# Designing a minibinder against ribonuclease P protein

A phenylalanine set among arginines marks one helix of the ribonuclease P protein component from a Deltaproteobacteria bacterium. That helix, with nearby strands and loops, forms the target site for a 68-residue minibinder.

The target: MASHDGLKCRKTLGKRERIHLERDFRRIFREGKRVHTAFFTVVLCPNSLGFRRVAVVVPKKVGKAVKRNRIKRLIREFFRLNKCRLKPSTDYIFVGHRGAEGLGYRQLEEILGVLFER

The starting binder: MKIDLSKYEVDEAKVDEKSPYIGFKDKKGEPAFFLFIDADGNILFKPLKDAEEFYDAKLNDNGEIELE

The predicted pose of the binder on its target:
Amino acid sequence: MASHDGLKCRKTLGKRERIHLERDFRRIFREGKRVHTAFFTVVLCPNSLGFRRVAVVVPKKVGKAVKRNRIKRLIREFFRLNKCRLKPSTDYIFVGHRGAEGLGYRQLEEILGVLFER
Amino acid sequence: MKIDLSKYEVDEAKVDEKSPYIGFKDKKGEPAFFLFIDADGNILFKPLKDAEEFYDAKLNDNGEIELE
């Protein structure tokens, strides 16, 4: 049986799916649940938008800009590819820690898989 | 750079065993920045106006917040 409910998980990441506003960062960090992993603290906060949003914070002490941008890209790819397995209507902020610069995508997906709903 | 905390008041705080949040307001009552302590104990500083970046911070021996 094919699904006909109209549910579509697009593996894209548009501008509206990114967290931009200062008040949103403030709300999420203030009220969000923390999920601690080996190389990331993930802050999750419900929203009322009907879709997930993401931001990635990699502090300068983690590494040079090239390394930090790579980590951000890997996390955005994780989110883009797996967002339909994450809790719906939720904002996600990924905070990278020292050591994250050494991860490949598969390792990162394995670590962040704790976020998958179930 | 050093942040003179005497020019701000704590606006709000969330006590969390591993990752607390502390928000600060200016003397006009406007939110100015917040601090987030990550799981490794590092201080993340986020200005709430005109900046997209988060800064590393530390507490110096004088009790001041220093941005890195």

All structures and binding effects described here are computer predictions, not laboratory measurements. Each mutant is made from, and compared with, the best design so far, called the template.

## The target's strands and His36

What happens when binder Leu44 changes to Trp? The mutant ranks worse. Leucine rests on target Val57 and Pro59, while tryptophan leaves Val57 and reaches Val95 and His97. Binder Phe34 also loses target Phe25 and Arg26, and binder Lys46 its salt bridge to Glu22, so the bulky ring may shift the fit.

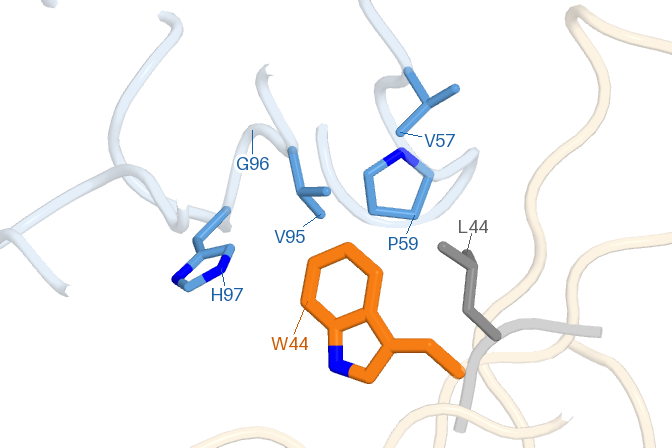
Leu44 to Trp near target Val57, Pro59, Val95 and His97, with the old side chain gray, the new one orange and target residues blue. Here and below, any dashes link polar atoms that lie close in one sampled model; the description keeps to bonds found in a majority of the models.

How does binder Asp38 to Thr fare? It scores far above the template and replaces it. Aspartate lies against target His97, whereas threonine only grazes Val95 and His97. Binder Asp40 gains a hydrogen bond to the target's Arg98 backbone, and binder Lys14 settles against Arg34. Removing a charge beside hydrophobic Val95 may let this edge sit better.

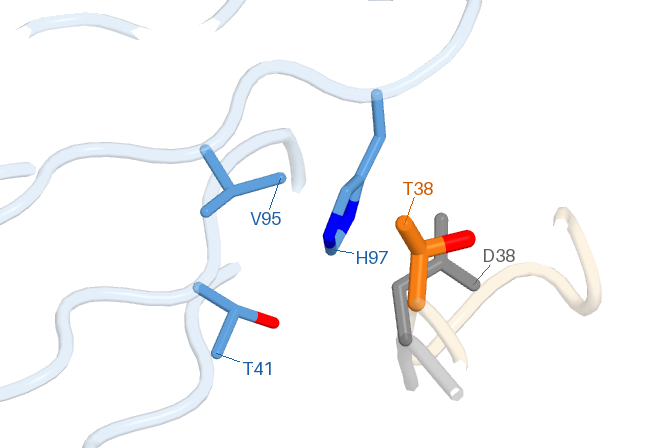
Asp38 to Thr beside target Thr41, Val95 and His97.

What does binder Lys18 to Leu do? It ranks about the same, and the template stays. Both side chains lie against target His36, suggesting that this contact needs no positive charge.

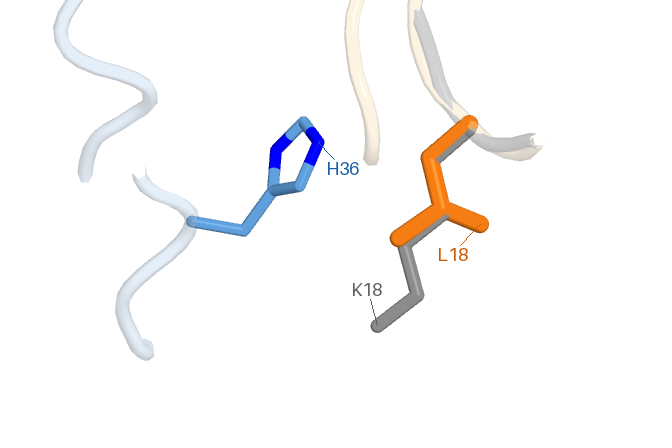
Lys18 to Leu beside target His36.

## The Phe29 helix and its neighbors

What about pairing binder Lys14 to Arg with Lys46 to His? The mutant scores level with the template, and neither mutation is kept. Arginine retains lysine's contacts with target Arg30 and Arg34 and adds hydrogen bonds to the backbone of Arg30, Glu31 and Gly32. Histidine, like lysine, only skims target Glu22. The loss of a backbone hydrogen bond from binder Ala51 to Glu22 may offset the gains.

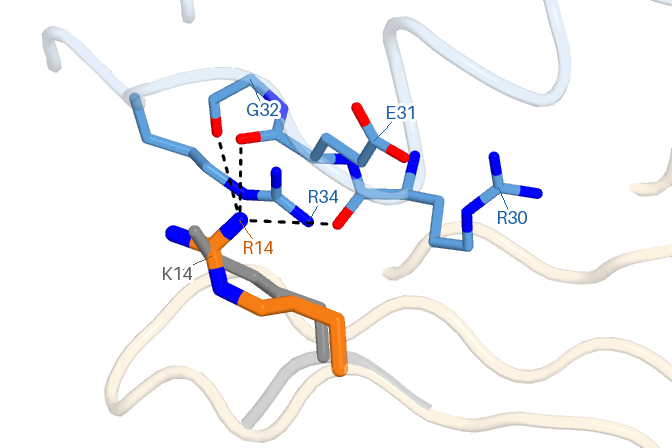
Lys14 to Arg near target Arg30, Glu31, Gly32 and Arg34.

What follows from binder Phe34 to Glu? The mutation is expected to hurt badly. Phenylalanine covers target Phe25, Arg26 and Phe29, while the mutant has no reliably predicted placement. A charge probably suits this largely aromatic patch poorly, even with arginine nearby.

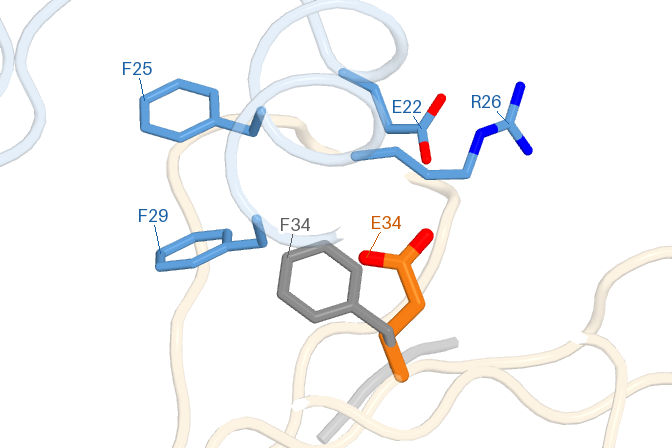
Phe34 to Glu near target Glu22, Phe25, Arg26 and Phe29.

How does binder Lys18 to Leu perform together with Ile65 to Leu? The ranking is essentially unchanged, as is the template. Leu18 again lies on target His36, and neither residue at binder position 65 makes lasting contact with the target.

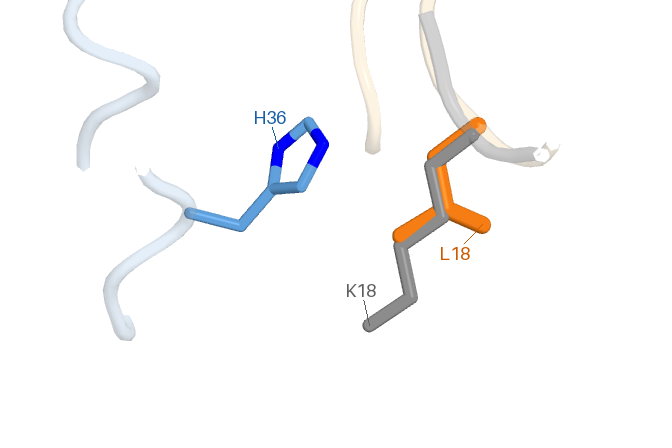
Lys18 to Leu next to target His36.

And binder Lys14 to Arg combined with Phe36 to Leu? This mutant outperforms the template in silico, and both mutations carry forward. Arg14 adds hydrogen bonds to the target backbone at Arg30 and Gly32. Leu36 keeps target Phe29 but gives up phenylalanine's contacts with Val43 and Val95. Binder Tyr21 gains contact with Arg26, while binder Asp11 and Glu12 lose their salt bridges to it. Neither mutation is tried alone, so the credit belongs to the pair.

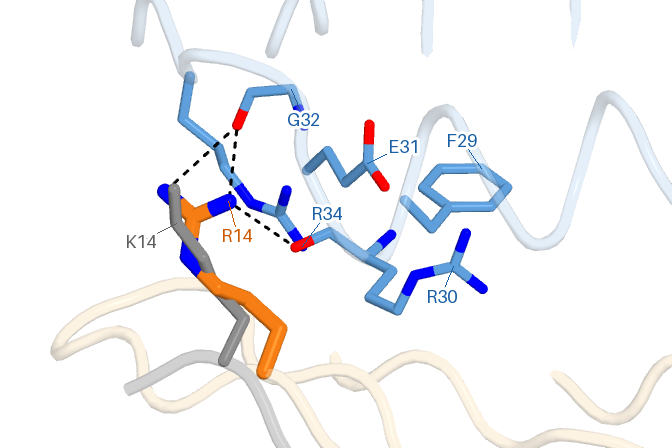
Lys14 to Arg near target Phe29, Arg30, Gly32 and Arg34.

## Binder loops and the helix face

What is the effect of binder Asp16 to Val? The mutant ranks far worse. Aspartate sits against target Arg34, and with valine no dependable binding arrangement emerges. The negative charge may complement that arginine, or the branched valine may distort the loop.

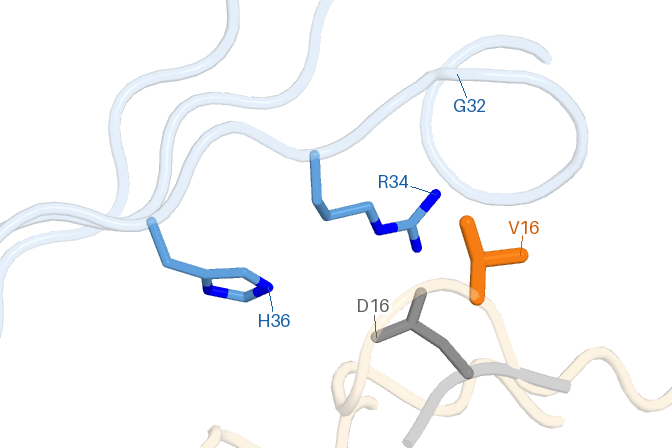
Asp16 to Val near target Gly32, Arg34 and His36.

How does binder Leu48 to Ser compare? It scores far below the template. Leucine nestles against target Glu22 and Arg26, whereas the mutant's position on the target is uncertain. Long charged side chains have hydrocarbon stems, which a small polar serine probably cannot cover.

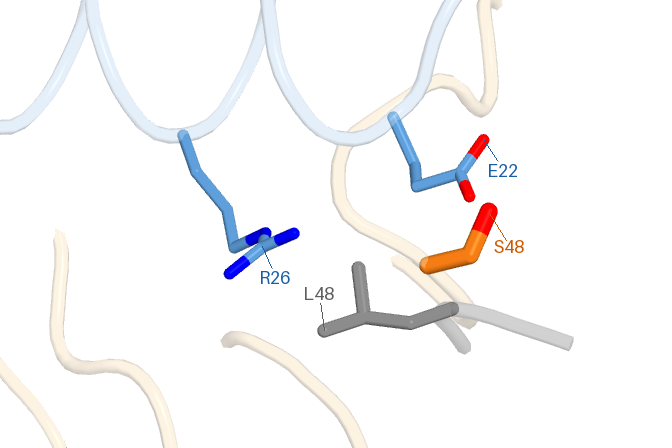
Leu48 to Ser near target Glu22 and Arg26, with the mutant laid onto the template's pose.

What happens with binder Phe34 to Ile? It underperforms in silico. Isoleucine still reaches target Arg26 and Phe29 but misses Phe25, and binder Tyr21 loses Arg26. Together with the glutamate result, this suggests that hydrophobicity matters here and that the ring's breadth adds something more.

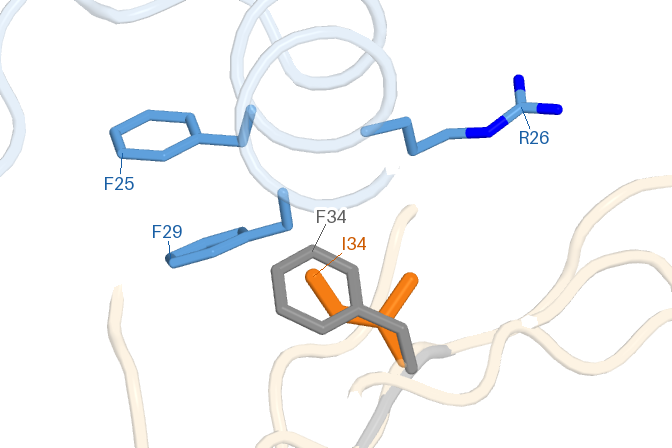
Phe34 to Ile beside target Phe25, Arg26 and Phe29.

What comes of binder Lys18 to Ala plus Pro31 to Glu? The pair is expected to hurt greatly. Alanine still touches target His36, and glutamate keeps proline's contact with Arg26 while adding a salt bridge. However, binder Arg14 loses packing against Arg30, binder Leu48 leaves Glu22, and binder Glu68 loses its salt bridge to Lys61. Losing proline's rigidity could be responsible, but the two mutations cannot be separated.

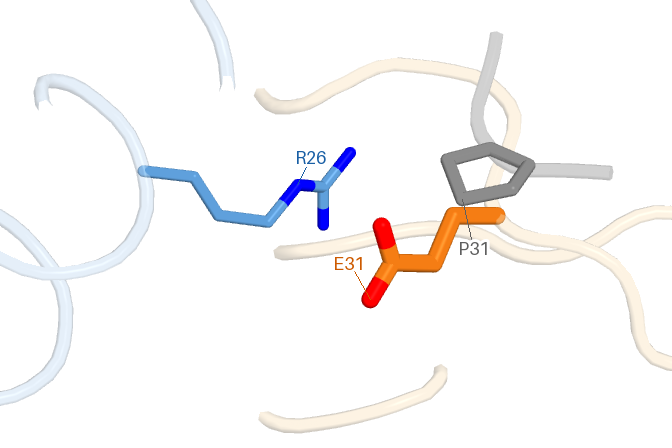
Pro31 to Glu beside target Arg26.

Where does binder Phe54 to Trp rank? It comes out about even, and Phe54 stays. Either ring lies against target Phe25, Phe29 and Val57, so this patch seems to accept a larger aromatic without rewarding it.

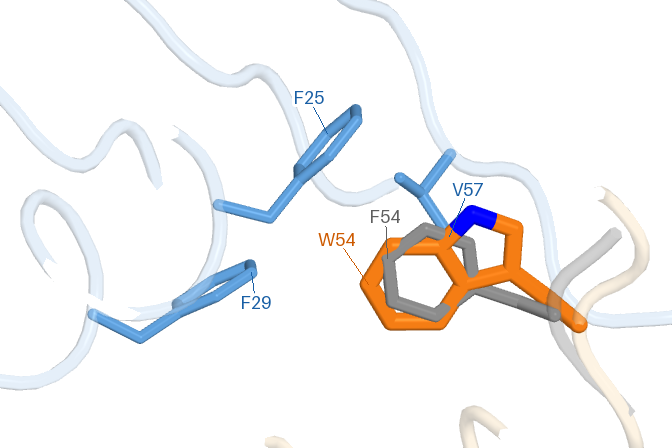
Phe54 to Trp beside target Phe25, Phe29 and Val57.

What does binder Ser19 to Gly bring? The mutant ranks far worse, with no trustworthy predicted complex. Ser19 makes a backbone hydrogen bond to target Arg34. Glycine could in principle do the same, so the cost may come from a more flexible loop.

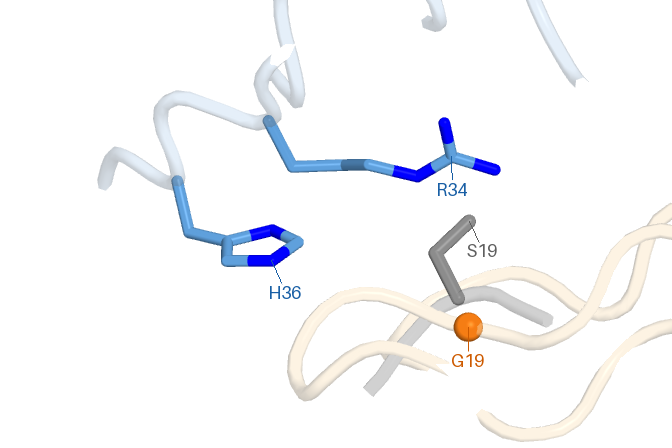
Ser19 to Gly near target Arg34 and His36, with the mutant laid onto the template's pose.

## The charged rim

How do binder Asp16 to Thr and Asn42 to Glu fare together? They score far below the template. Threonine retains only a faint contact with target Arg34, while glutamate turns asparagine's slight touch on Lys61 into a salt bridge. Binder Asp40 loses its hydrogen bond to the Arg98 backbone. The earlier valine result makes losing Asp16 a plausible cause, though Glu42 may contribute.

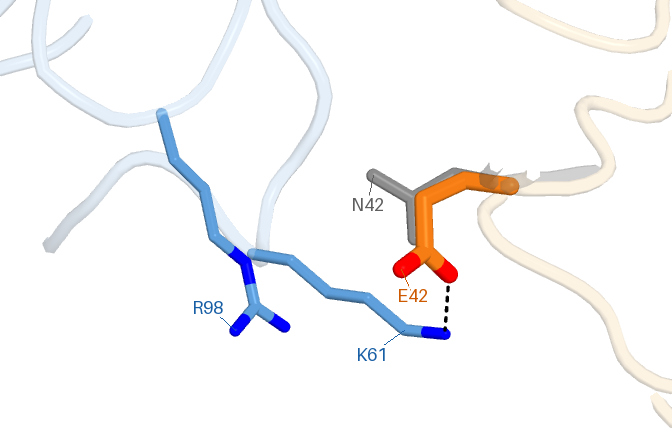
Asn42 to Glu near target Lys61 and Arg98.

What about binder Glu12 to Thr? The mutation is expected to hurt. Threonine still rests on target Arg30 but cannot form glutamate's salt bridge. Binder Asp11 regains a salt bridge to Arg26, which apparently does not compensate.

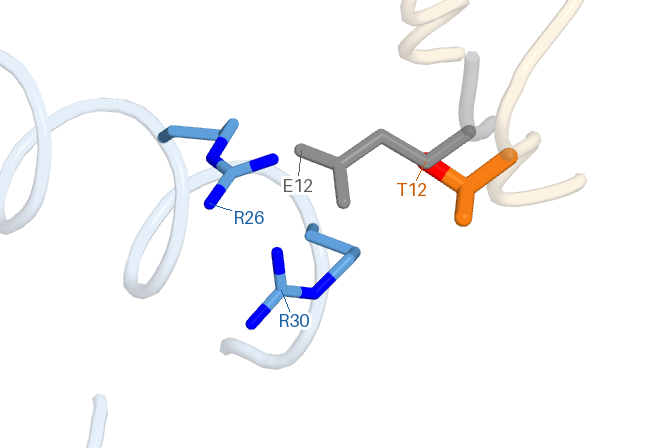
Glu12 to Thr near target Arg26 and Arg30.

What does binder Lys46 to His do on its own? It ranks better and joins the template. Lysine has no stable target contact here, while histidine brushes Glu22 and Phe25. Binder Asp50 now meets target Leu21 and hydrogen bonds to the Glu22 backbone, despite the like charges. The gain may therefore be indirect. It may also depend on Leu36, since Arg14 and His46 together bring no gain while Phe36 is present.

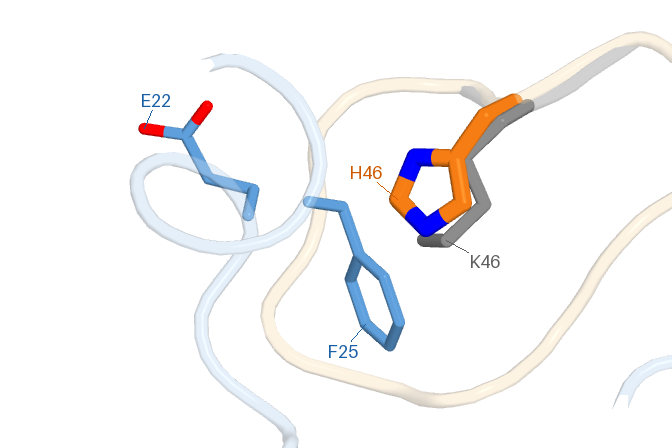
Lys46 to His beside target Glu22 and Phe25.

How does binder Arg14 to Met perform? It underperforms in silico and is dropped. Methionine lies against target Arg30 and Arg34 and removes a like charge near Arg34, but it loses the hydrogen bonds to the Arg30 and Gly32 backbone. Binder Asp50 also loses Leu21 and Glu22. Arginine's hydrogen bonds at the helix end seem to outweigh the repulsion.

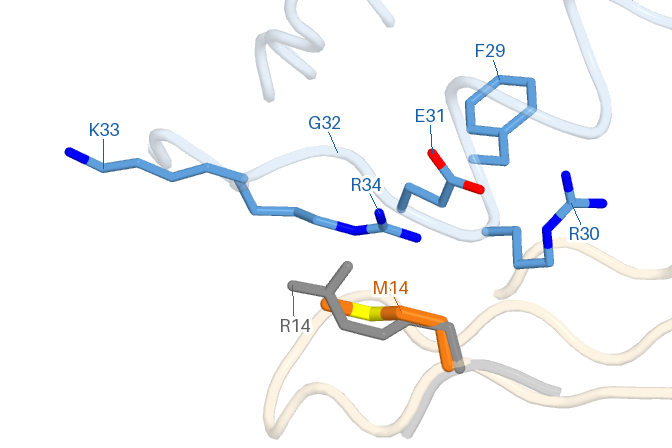
Arg14 to Met near target Arg30, Gly32 and Arg34.

## What this target wants

The best design carries Lys14 to Arg, Phe36 to Leu, Asp38 to Thr and Lys46 to His. It ranks far better than the start, and its interface is predicted with confidence.

Its sequence: MKIDLSKYEVDEARVDEKSPYIGFKDKKGEPAFFLLITADGNILFHPLKDAEEFYDAKLNDNGEIELE

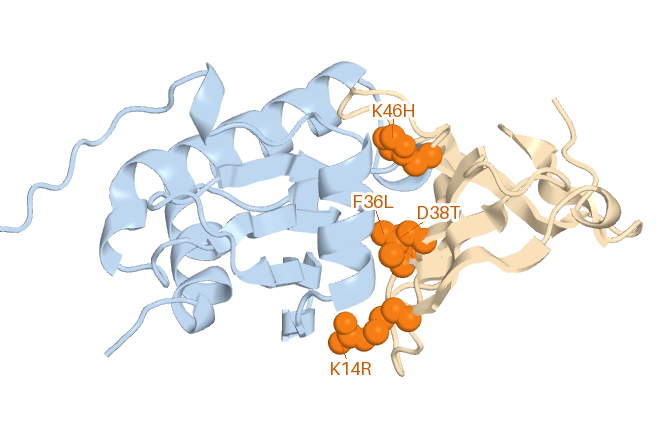
The final complex, with the target pale blue, the binder pale orange and side chains that differ from the start as orange spheres.

The predictions favor a hydrophobic center over target Phe25 and Phe29, with phenylalanine at binder position 34 and either phenylalanine or tryptophan at 54, supported by Tyr21 and Leu36. Binder Leu48 covers target Glu22 and Arg26, and Leu44 rests on Pro59.

Around that center, they favor binder Glu12 paired with target Arg30, Arg14 donating hydrogen bonds to the helix end, and Asp16 and Ser19 beside target Arg34. Neutral threonine is preferred to aspartate at binder position 38, and histidine to lysine at 46 in this setting, while position 18 tolerates leucine.

The changes predicted to hurt include a charge or a smaller side chain at binder position 34, tryptophan at 44, serine at 48, glycine at 19 and valine at 16. Although the target is rich in positive charge, a new salt bridge is no guarantee of better predicted binding: both double mutants that introduce a glutamate form one and still rank far worse.